Interviewer: The target is a VapC family toxin of a type II toxin-antitoxin system from a candidate division NC10 bacterium, possibly just one domain of it.

Target sequence: MSVGEYVTDTQALLRYSGLSAGRLSPPARRIFRRCEEGRDNIIVPTIVAWETGLLAEDGAITLRPSFAQWWDTLASIPNYNIHPLDIEVVKAAYGLTILTDPSDRLIVATALALDLPLITADSRITDSGLVRVVW

Starting design, an 82-residue minibinder: STEENKKLLFDFLKAQGIEVNAESFEIILWLLEDLKEYAAKRTPEEALEFFESAKLYYLVLVNHGFDDEQIEAFYKMVIESQ

In silico complex, binder last:
């Protein structure tokens, strides 16, 4: 079968990476496992990294050995690709007003710009119908 | 069983001198269970090769207080628990 590509939201990544309590659904966990096996690709929107920084500053999570080194390590994994907040993402985000949270809007916009499914448990994103969701 | 895996993890952490809170213990336990499931279907050599290449497991363990030697010991404990 072909390699799958999926965009992750912040909570899915935090749960799989052990930075947040809570379990992934079986389908989401399988996708991350397949990524570690080199069979799937996970696209990480840059806004997700921004959110982890805010959470670390608030003391909600701790990134060891440092914020920068944690992200350097993640980015070094072949099947994890950090996607920039570029003009195409901004263009896709424009008008997604049903999503009031700016981070959710940019995460969904990244998935739309890439035409990829989004790994998320967020019911507001799922119920919006804006993007294909896996959970 | 889950009780067996809890005891295995508790004994390992104690032997390594690693202190974790209840939340960290549950996260590491979930990882242990996941890795045991993987290893059950492979040879020890195949399982270890995968564990060492899967850098996200490394990040999980570092985030919960493991150094490199403790991570290697953890992987071997998972494999030997088969």
């Amino acid at each position: 079968m072909s390699v799958g590509e999926y965009v992750t939201d912040t909570q899915a990544l935090l749960r799989y990476s052990g930075l947040s309590a809570g379990r992934l659904s079986p389908p989401a966990r399988r996708i991350f496992r397949r990524c570690e096996e080199g069979r799937d690709n996970i696209i990480v929107p840059t806004i997700v990294a921004w959110e982890t920084g805010l959470l670390a500053e608030d003391g909600a999570i701790t990134l060891r050995p440092s914020f920068a080194q944690w992200w350097d390590t993640l980015a070094s994994i072949p099947n994890y690709n950090i996607h920039p907040l570029d003009i195409e993402v901004v263009k896709a985000a424009y008008g997604l007003t049903i999503l009031t949270d700016p981070s959710d809007r940019l995460i969904v916009a990244t998935a739309l710009a890439l035409d990829l499914p989004l790994i998320t448990a967020d019911s507001r994103i799922t119920d919006s119908g804006l993007v294909r969701v896996v959970w | 069983s889950t009780e067996e895996n809890k005891k295995l993890l508790f004994d390992f952490l104690k032997a390594q001198g690693i202190e974790v809170n209840a939340e960290s213990f549950e996260i590491i336990l979930w990882l242990l269970e996941d890795l045991k499931e993987y290893a059950a279907k492979r040879t020890p050599e195949e399982a270890l090769e995968f564990f060492e290449s899967a850098k996200l497991y490394y990040l999980v363990l570092v985030n919960h207080g493991f150094d490199d030697e403790q991570i290697e010991a953890f992987y071997k404990m998972v494999i030997e628990s088969q």

How does the binder sit?

Designer: Its second helix runs past target G18, A21 and R23, with binder D34 forming salt bridges to target R29 and R33. F50, on its third helix, rests against target E36 and E37. Its fourth helix spans target Y16 to L19, W70, T73, L74 and I77, and hydrogen-bonds to loop backbone. All structures and binding effects here come from computation, not measurement.

Interviewer: What do L59V and N63Q do together?

Designer: Predicted binding is essentially unchanged, so the starting design remains the incumbent, the one each new design is built from and compared with. The shorter valine keeps target W70 but loses T73 and L74. Glutamine preserves the hydrogen bonds to target T62 and R64 and adds contact with R64.

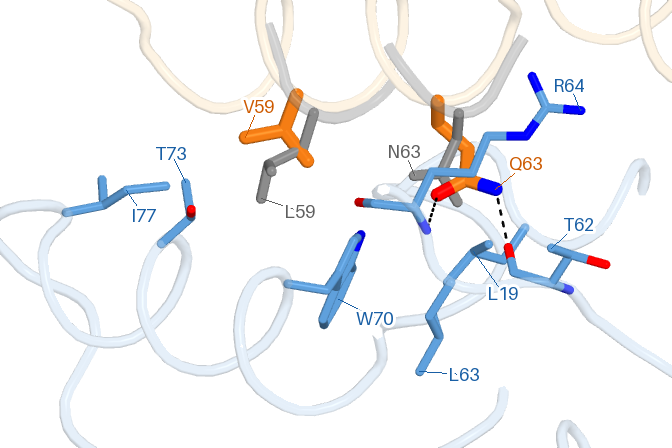
L59V and N63Q near target T62, R64, W70 and T73, with old side chains gray, new ones orange and target residues blue. Only one of the repeated predictions is pictured each time, with dashes for its possible hydrogen bonds; the discussion ignores those that don't recur across predictions.

Interviewer: And E23L, on the second helix?

Designer: It is predicted to bind worse. The glutamate lies against target A21, whereas the leucine design has no reliable placement. A polar residue may suit this spot better, but that one contact doesn't explain the loss.

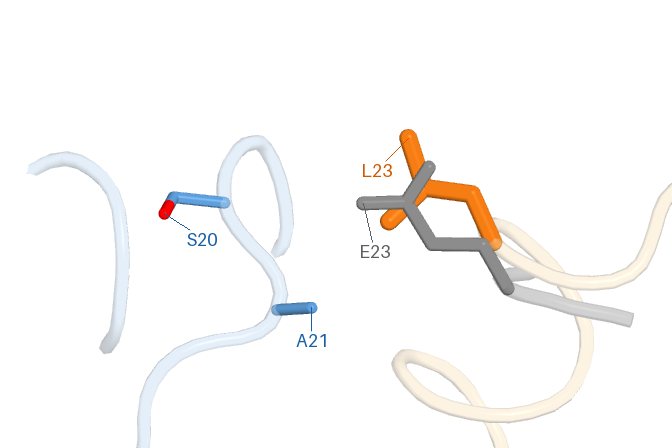
E23L beside target S20 and A21.

Interviewer: How about I27D with W30E?

Designer: The pair is predicted to destabilize the complex. Originally I27 touches target G18, and W30 lies against target R23 and R29; afterward the binder's position is uncertain. Losing nonpolar surface could matter, though this design cannot separate the substitutions.

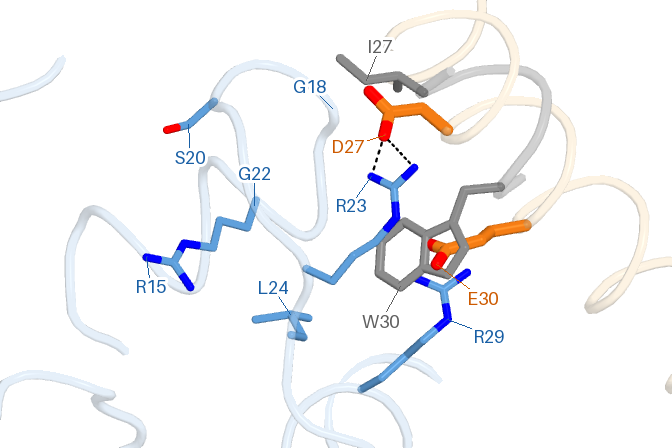
I27D and W30E near target G18, R23 and R29.

Interviewer: What happens with L56M, on the fourth helix?

Designer: This design is predicted to bind better and becomes the incumbent. Leucine touches target Y16, S17 and E36. Methionine keeps Y16 and S17 but exchanges E36 for L74 and Y80, so its flexible, unbranched chain probably reaches more suitable hydrophobic company. Elsewhere, binder E37 gains a salt bridge with target R29, and binder N63 meets target R64.

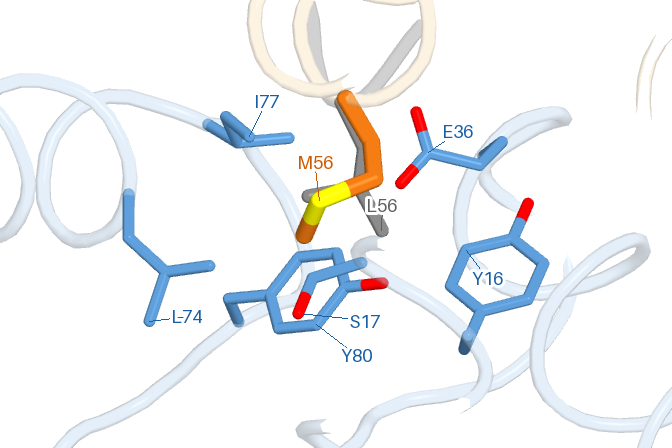
L56M among target Y16, S17, E36, L74 and Y80.

Interviewer: Suppose W30A and D34A come together.

Designer: They are predicted to weaken binding. In the incumbent, W30 touches target R23, and D34 forms salt bridges with target R29 and R33. Alanines offer neither the broad ring nor the charge, and no dependable arrangement emerges. Either loss could be responsible.

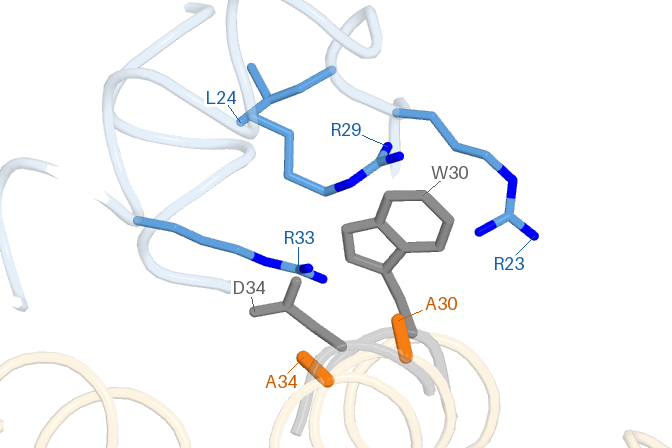
W30A and D34A near target R23, R29 and R33.

Interviewer: What does V60F do?

Designer: It is predicted to stabilize the complex, and is carried forward alongside M56. Both valine and phenylalanine touch target S17 and G18. Glycine leaves backbone accessible, and a flat ring may cover it more fully. Binder Y57 also gains a hydrogen bond to target Y16, and binder N63 a contact with target L19.

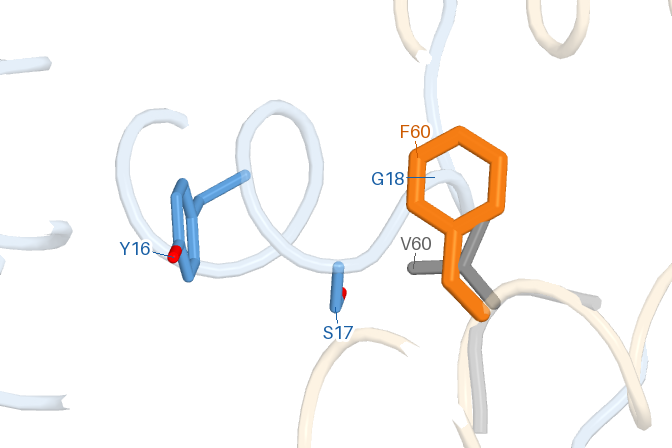
V60F beside target Y16, S17 and G18.

Interviewer: And F50M, on the third helix?

Designer: The prediction is worse binding. Phenylalanine rests against target E36 and E37, while methionine only grazes E37. The ring presumably covers the carbon portions of those glutamates in a way a narrow chain cannot.

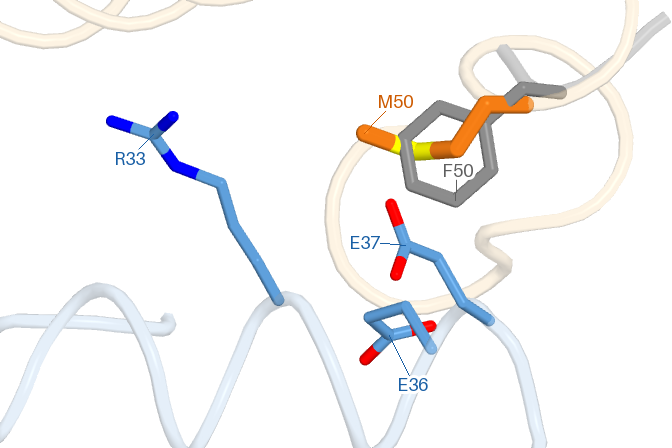
F50M near target R33, E36 and E37.

Interviewer: What about W30E alone?

Designer: It is predicted to bind about as well, and the incumbent stays. Glutamate keeps contact with target R23 but loses R29. Binder D34 also loses its salt bridge to target R33, and binder V62 its contact with target R64. The tryptophan seems dispensable, which casts suspicion on I27D in the earlier pair, although the background differed.

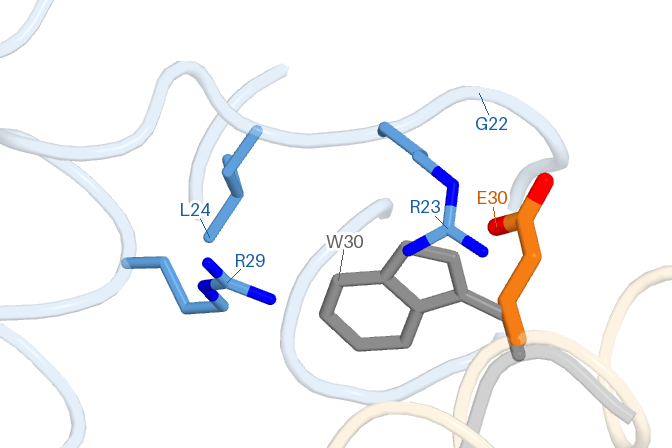
W30E near target R23 and R29.

Interviewer: And if A22P accompanies W30E?

Designer: Predicted stability holds level, so neither is adopted. Binder position 22 has no consistent target contact either way, and E30 again keeps only target R23. The salt bridge from binder E37 to target R29 disappears, as does binder V62's contact with target R64.

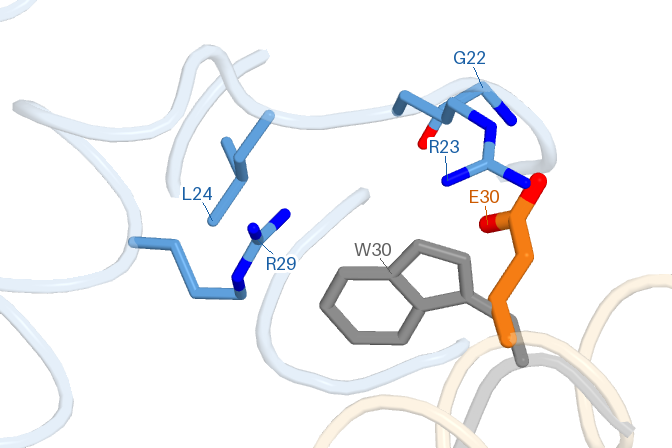
W30E with target G22, R23, L24 and R29.

Interviewer: What comes of S53G?

Designer: No real change in binding is predicted. Neither serine nor glycine engages the target from this third-helix position. Binder W30 picks up target L24, without evident benefit.

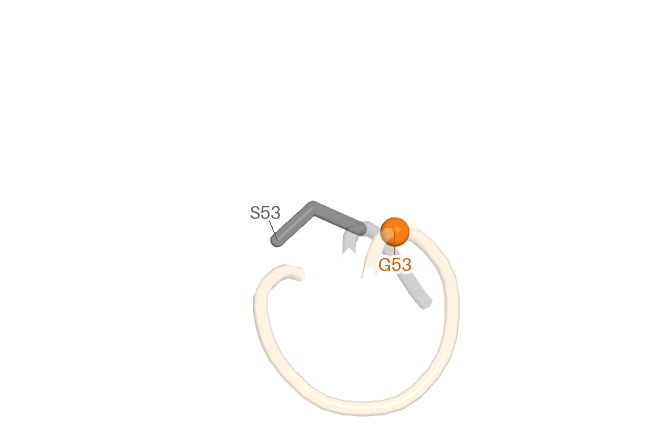
S53G, with no target residue close enough to draw.

Interviewer: And I28V together with S53G?

Designer: That design is also predicted to match the incumbent, which stays. Neither position keeps up a target contact, before or after. Binder K55 gains target T73 and binder F60 gains target Y16, so extra contacts need not mean improvement.

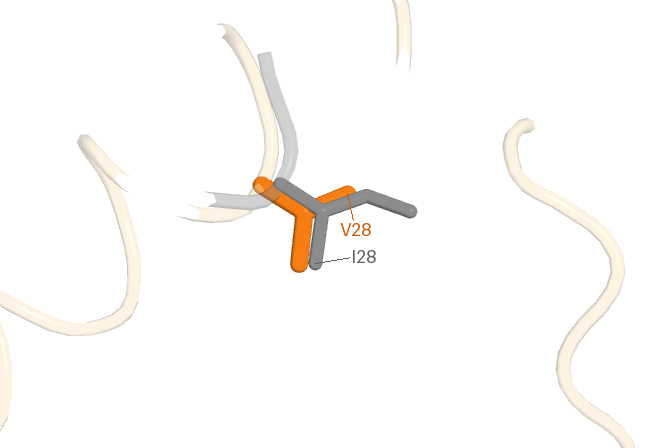
I28V, with no target residue close enough to draw.

Interviewer: How does W30E fare with Y58H?

Designer: Together they are predicted to bind better, and both enter the incumbent. E30 touches target G22 and R23, where tryptophan touched R23 and R29. Binder position 58 has no lasting target contact as tyrosine or histidine. Meanwhile binder D34, V62 and N63 lose their links to target R33, R64 and L19, respectively. Since W30E alone was neutral, Y58H or the combination seems responsible, but the contacts don't explain why.

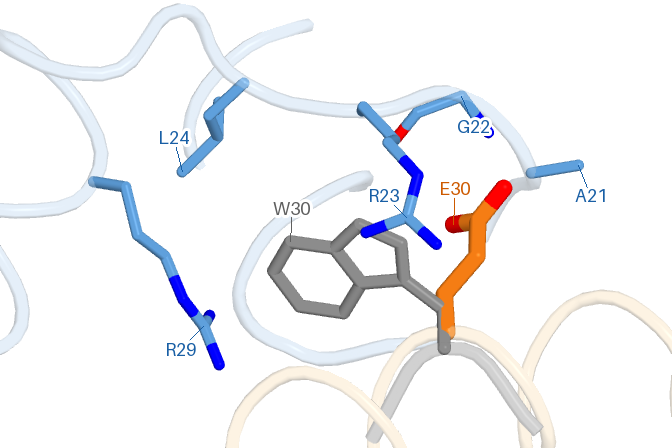
W30E near target A21, G22, R23 and R29.

Interviewer: What does reversing a charge with E52R do?

Designer: It leaves predicted binding about the same and isn't kept. Neither side chain settles against the target, which probably explains the tolerance. Binder D34 gains a hydrogen bond from its backbone to target R33.

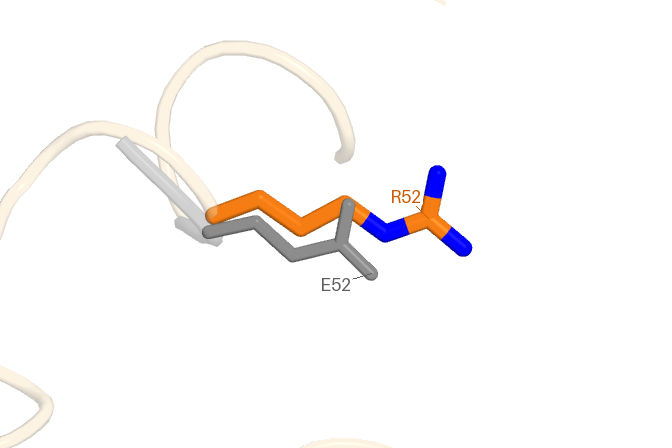
E52R, with no target residue close enough to draw.

Interviewer: And E33A in the binder?

Designer: The complex is predicted to be about equally stable, so the incumbent stands. Alanine gives up the glutamate's salt bridge with target R23, while binder L59 gains target L74. That bridge may be expendable because binder D34 also pairs with R23 in the incumbent.

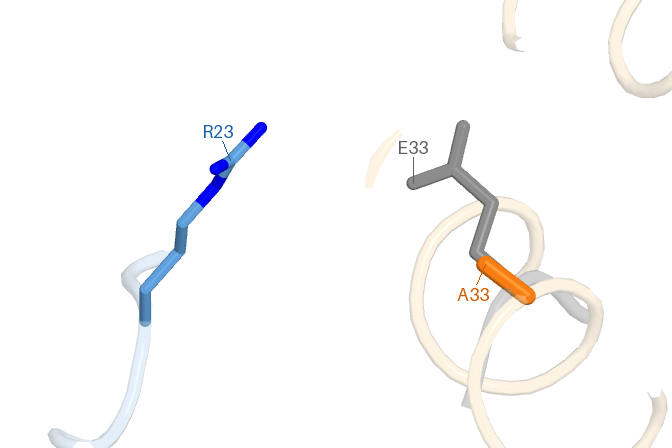
E33A beside target R23.

Interviewer: What about N63W?

Designer: It is predicted to bind far worse. Asparagine hydrogen-bonds to the backbone of target T62 and R64, and its own backbone bonds to R64. With tryptophan, the binder can't be placed with confidence. Glutamine preserved those bonds earlier, suggesting that this loop needs an amide and cannot accommodate a bulky ring.

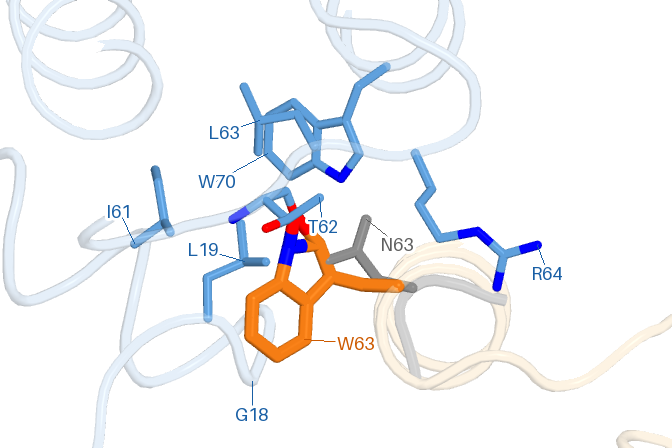
N63W near target L19, T62, L63 and R64.

Interviewer: How does D34L turn out?

Designer: The substitution is predicted to destabilize the complex. Aspartate forms salt bridges with target R23 and R29; leucine touches target Y16 instead. New bridges, from binder E30 to target R23 and binder R42 to target E37, apparently don't compensate. The arginines seem to favor an acid here, consistent with the double-alanine design.

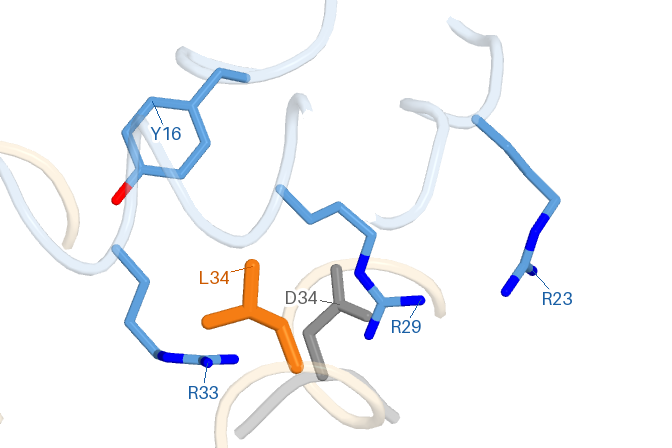
D34L among target Y16, R23, R29 and R33.

Interviewer: And I27L, which swaps one isomer for another?

Designer: Binding is predicted to be far worse. Isoleucine fits against target G18, S20 and A21, which leucine merely brushes. Binder Y57 loses its hydrogen bond to target Y16, and binder N63 loses its bond to target T62 and its side-chain packing against R64. Binder M56 and N63 gain target E36 and L19, respectively. Moving the branch point may shift the whole interface, so shape seems to matter beyond hydrophobicity.

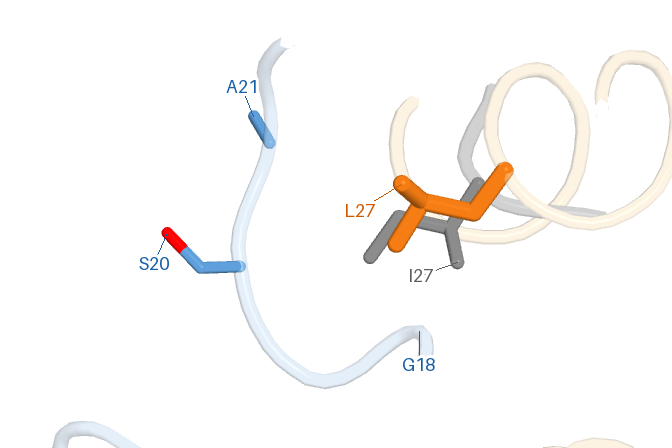
I27L beside target G18, S20 and A21.

Interviewer: What do F50L and F60M do together?

Designer: They are predicted to destabilize the complex greatly. L50 hardly reaches target E36 and E37, and M60 moves from target S17 and G18 to Y16 and S17. Binder I27 loses target S20 and A21, and binder M56 loses target I77. In exchange come salt bridges from binder E30 to target R23 and R29, and contact between binder Y38 and target E37. Earlier single substitutions favor both rings, but the loss can't be divided between them.

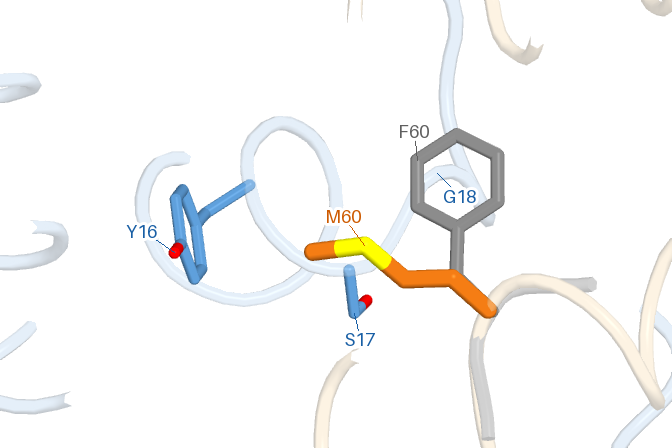
F60M beside target Y16, S17 and G18.

Interviewer: Which design is best overall?

Designer: The one carrying W30E, L56M, Y58H and V60F. It is predicted to bind far better than the start, with a confidently modelled interface.

Final sequence: STEENKKLLFDFLKAQGIEVNAESFEIILELLEDLKEYAAKRTPEEALEFFESAKMYHLFLVNHGFDDEQIEAFYKMVIESQ

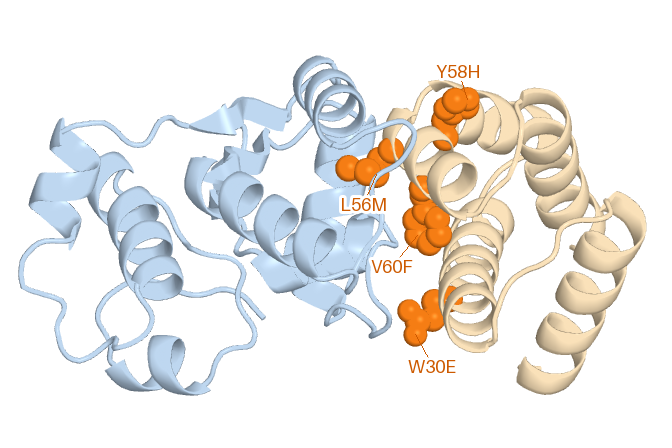
The final complex, with the target pale blue, the binder pale orange and side chains that differ from the start as orange spheres.

Interviewer: So what does this target want from a binder?

Designer: The predictions favor closely fitting nonpolar side chains: isoleucine at binder 27 against target G18, S20 and A21, methionine at 56 reaching target Y16, L74 and Y80, and phenylalanines at 50 and 60, over target E36 and E37 and target S17 and G18, respectively. They also favor an acid at binder 34 facing the target's arginines, and an amide at 63 for the backbone of target T62 and R64. Glutamate at 30 with histidine at 58 is favored as a pair, for unclear reasons, while binder 33, 52 and 53 tolerate the changes tried.

They argue against leucine at binder 23, 27 or 34, a bulky ring at 63, and trading the phenylalanines for aliphatic chains. New salt bridges elsewhere are not predicted to make up for a poorer fit at these positions.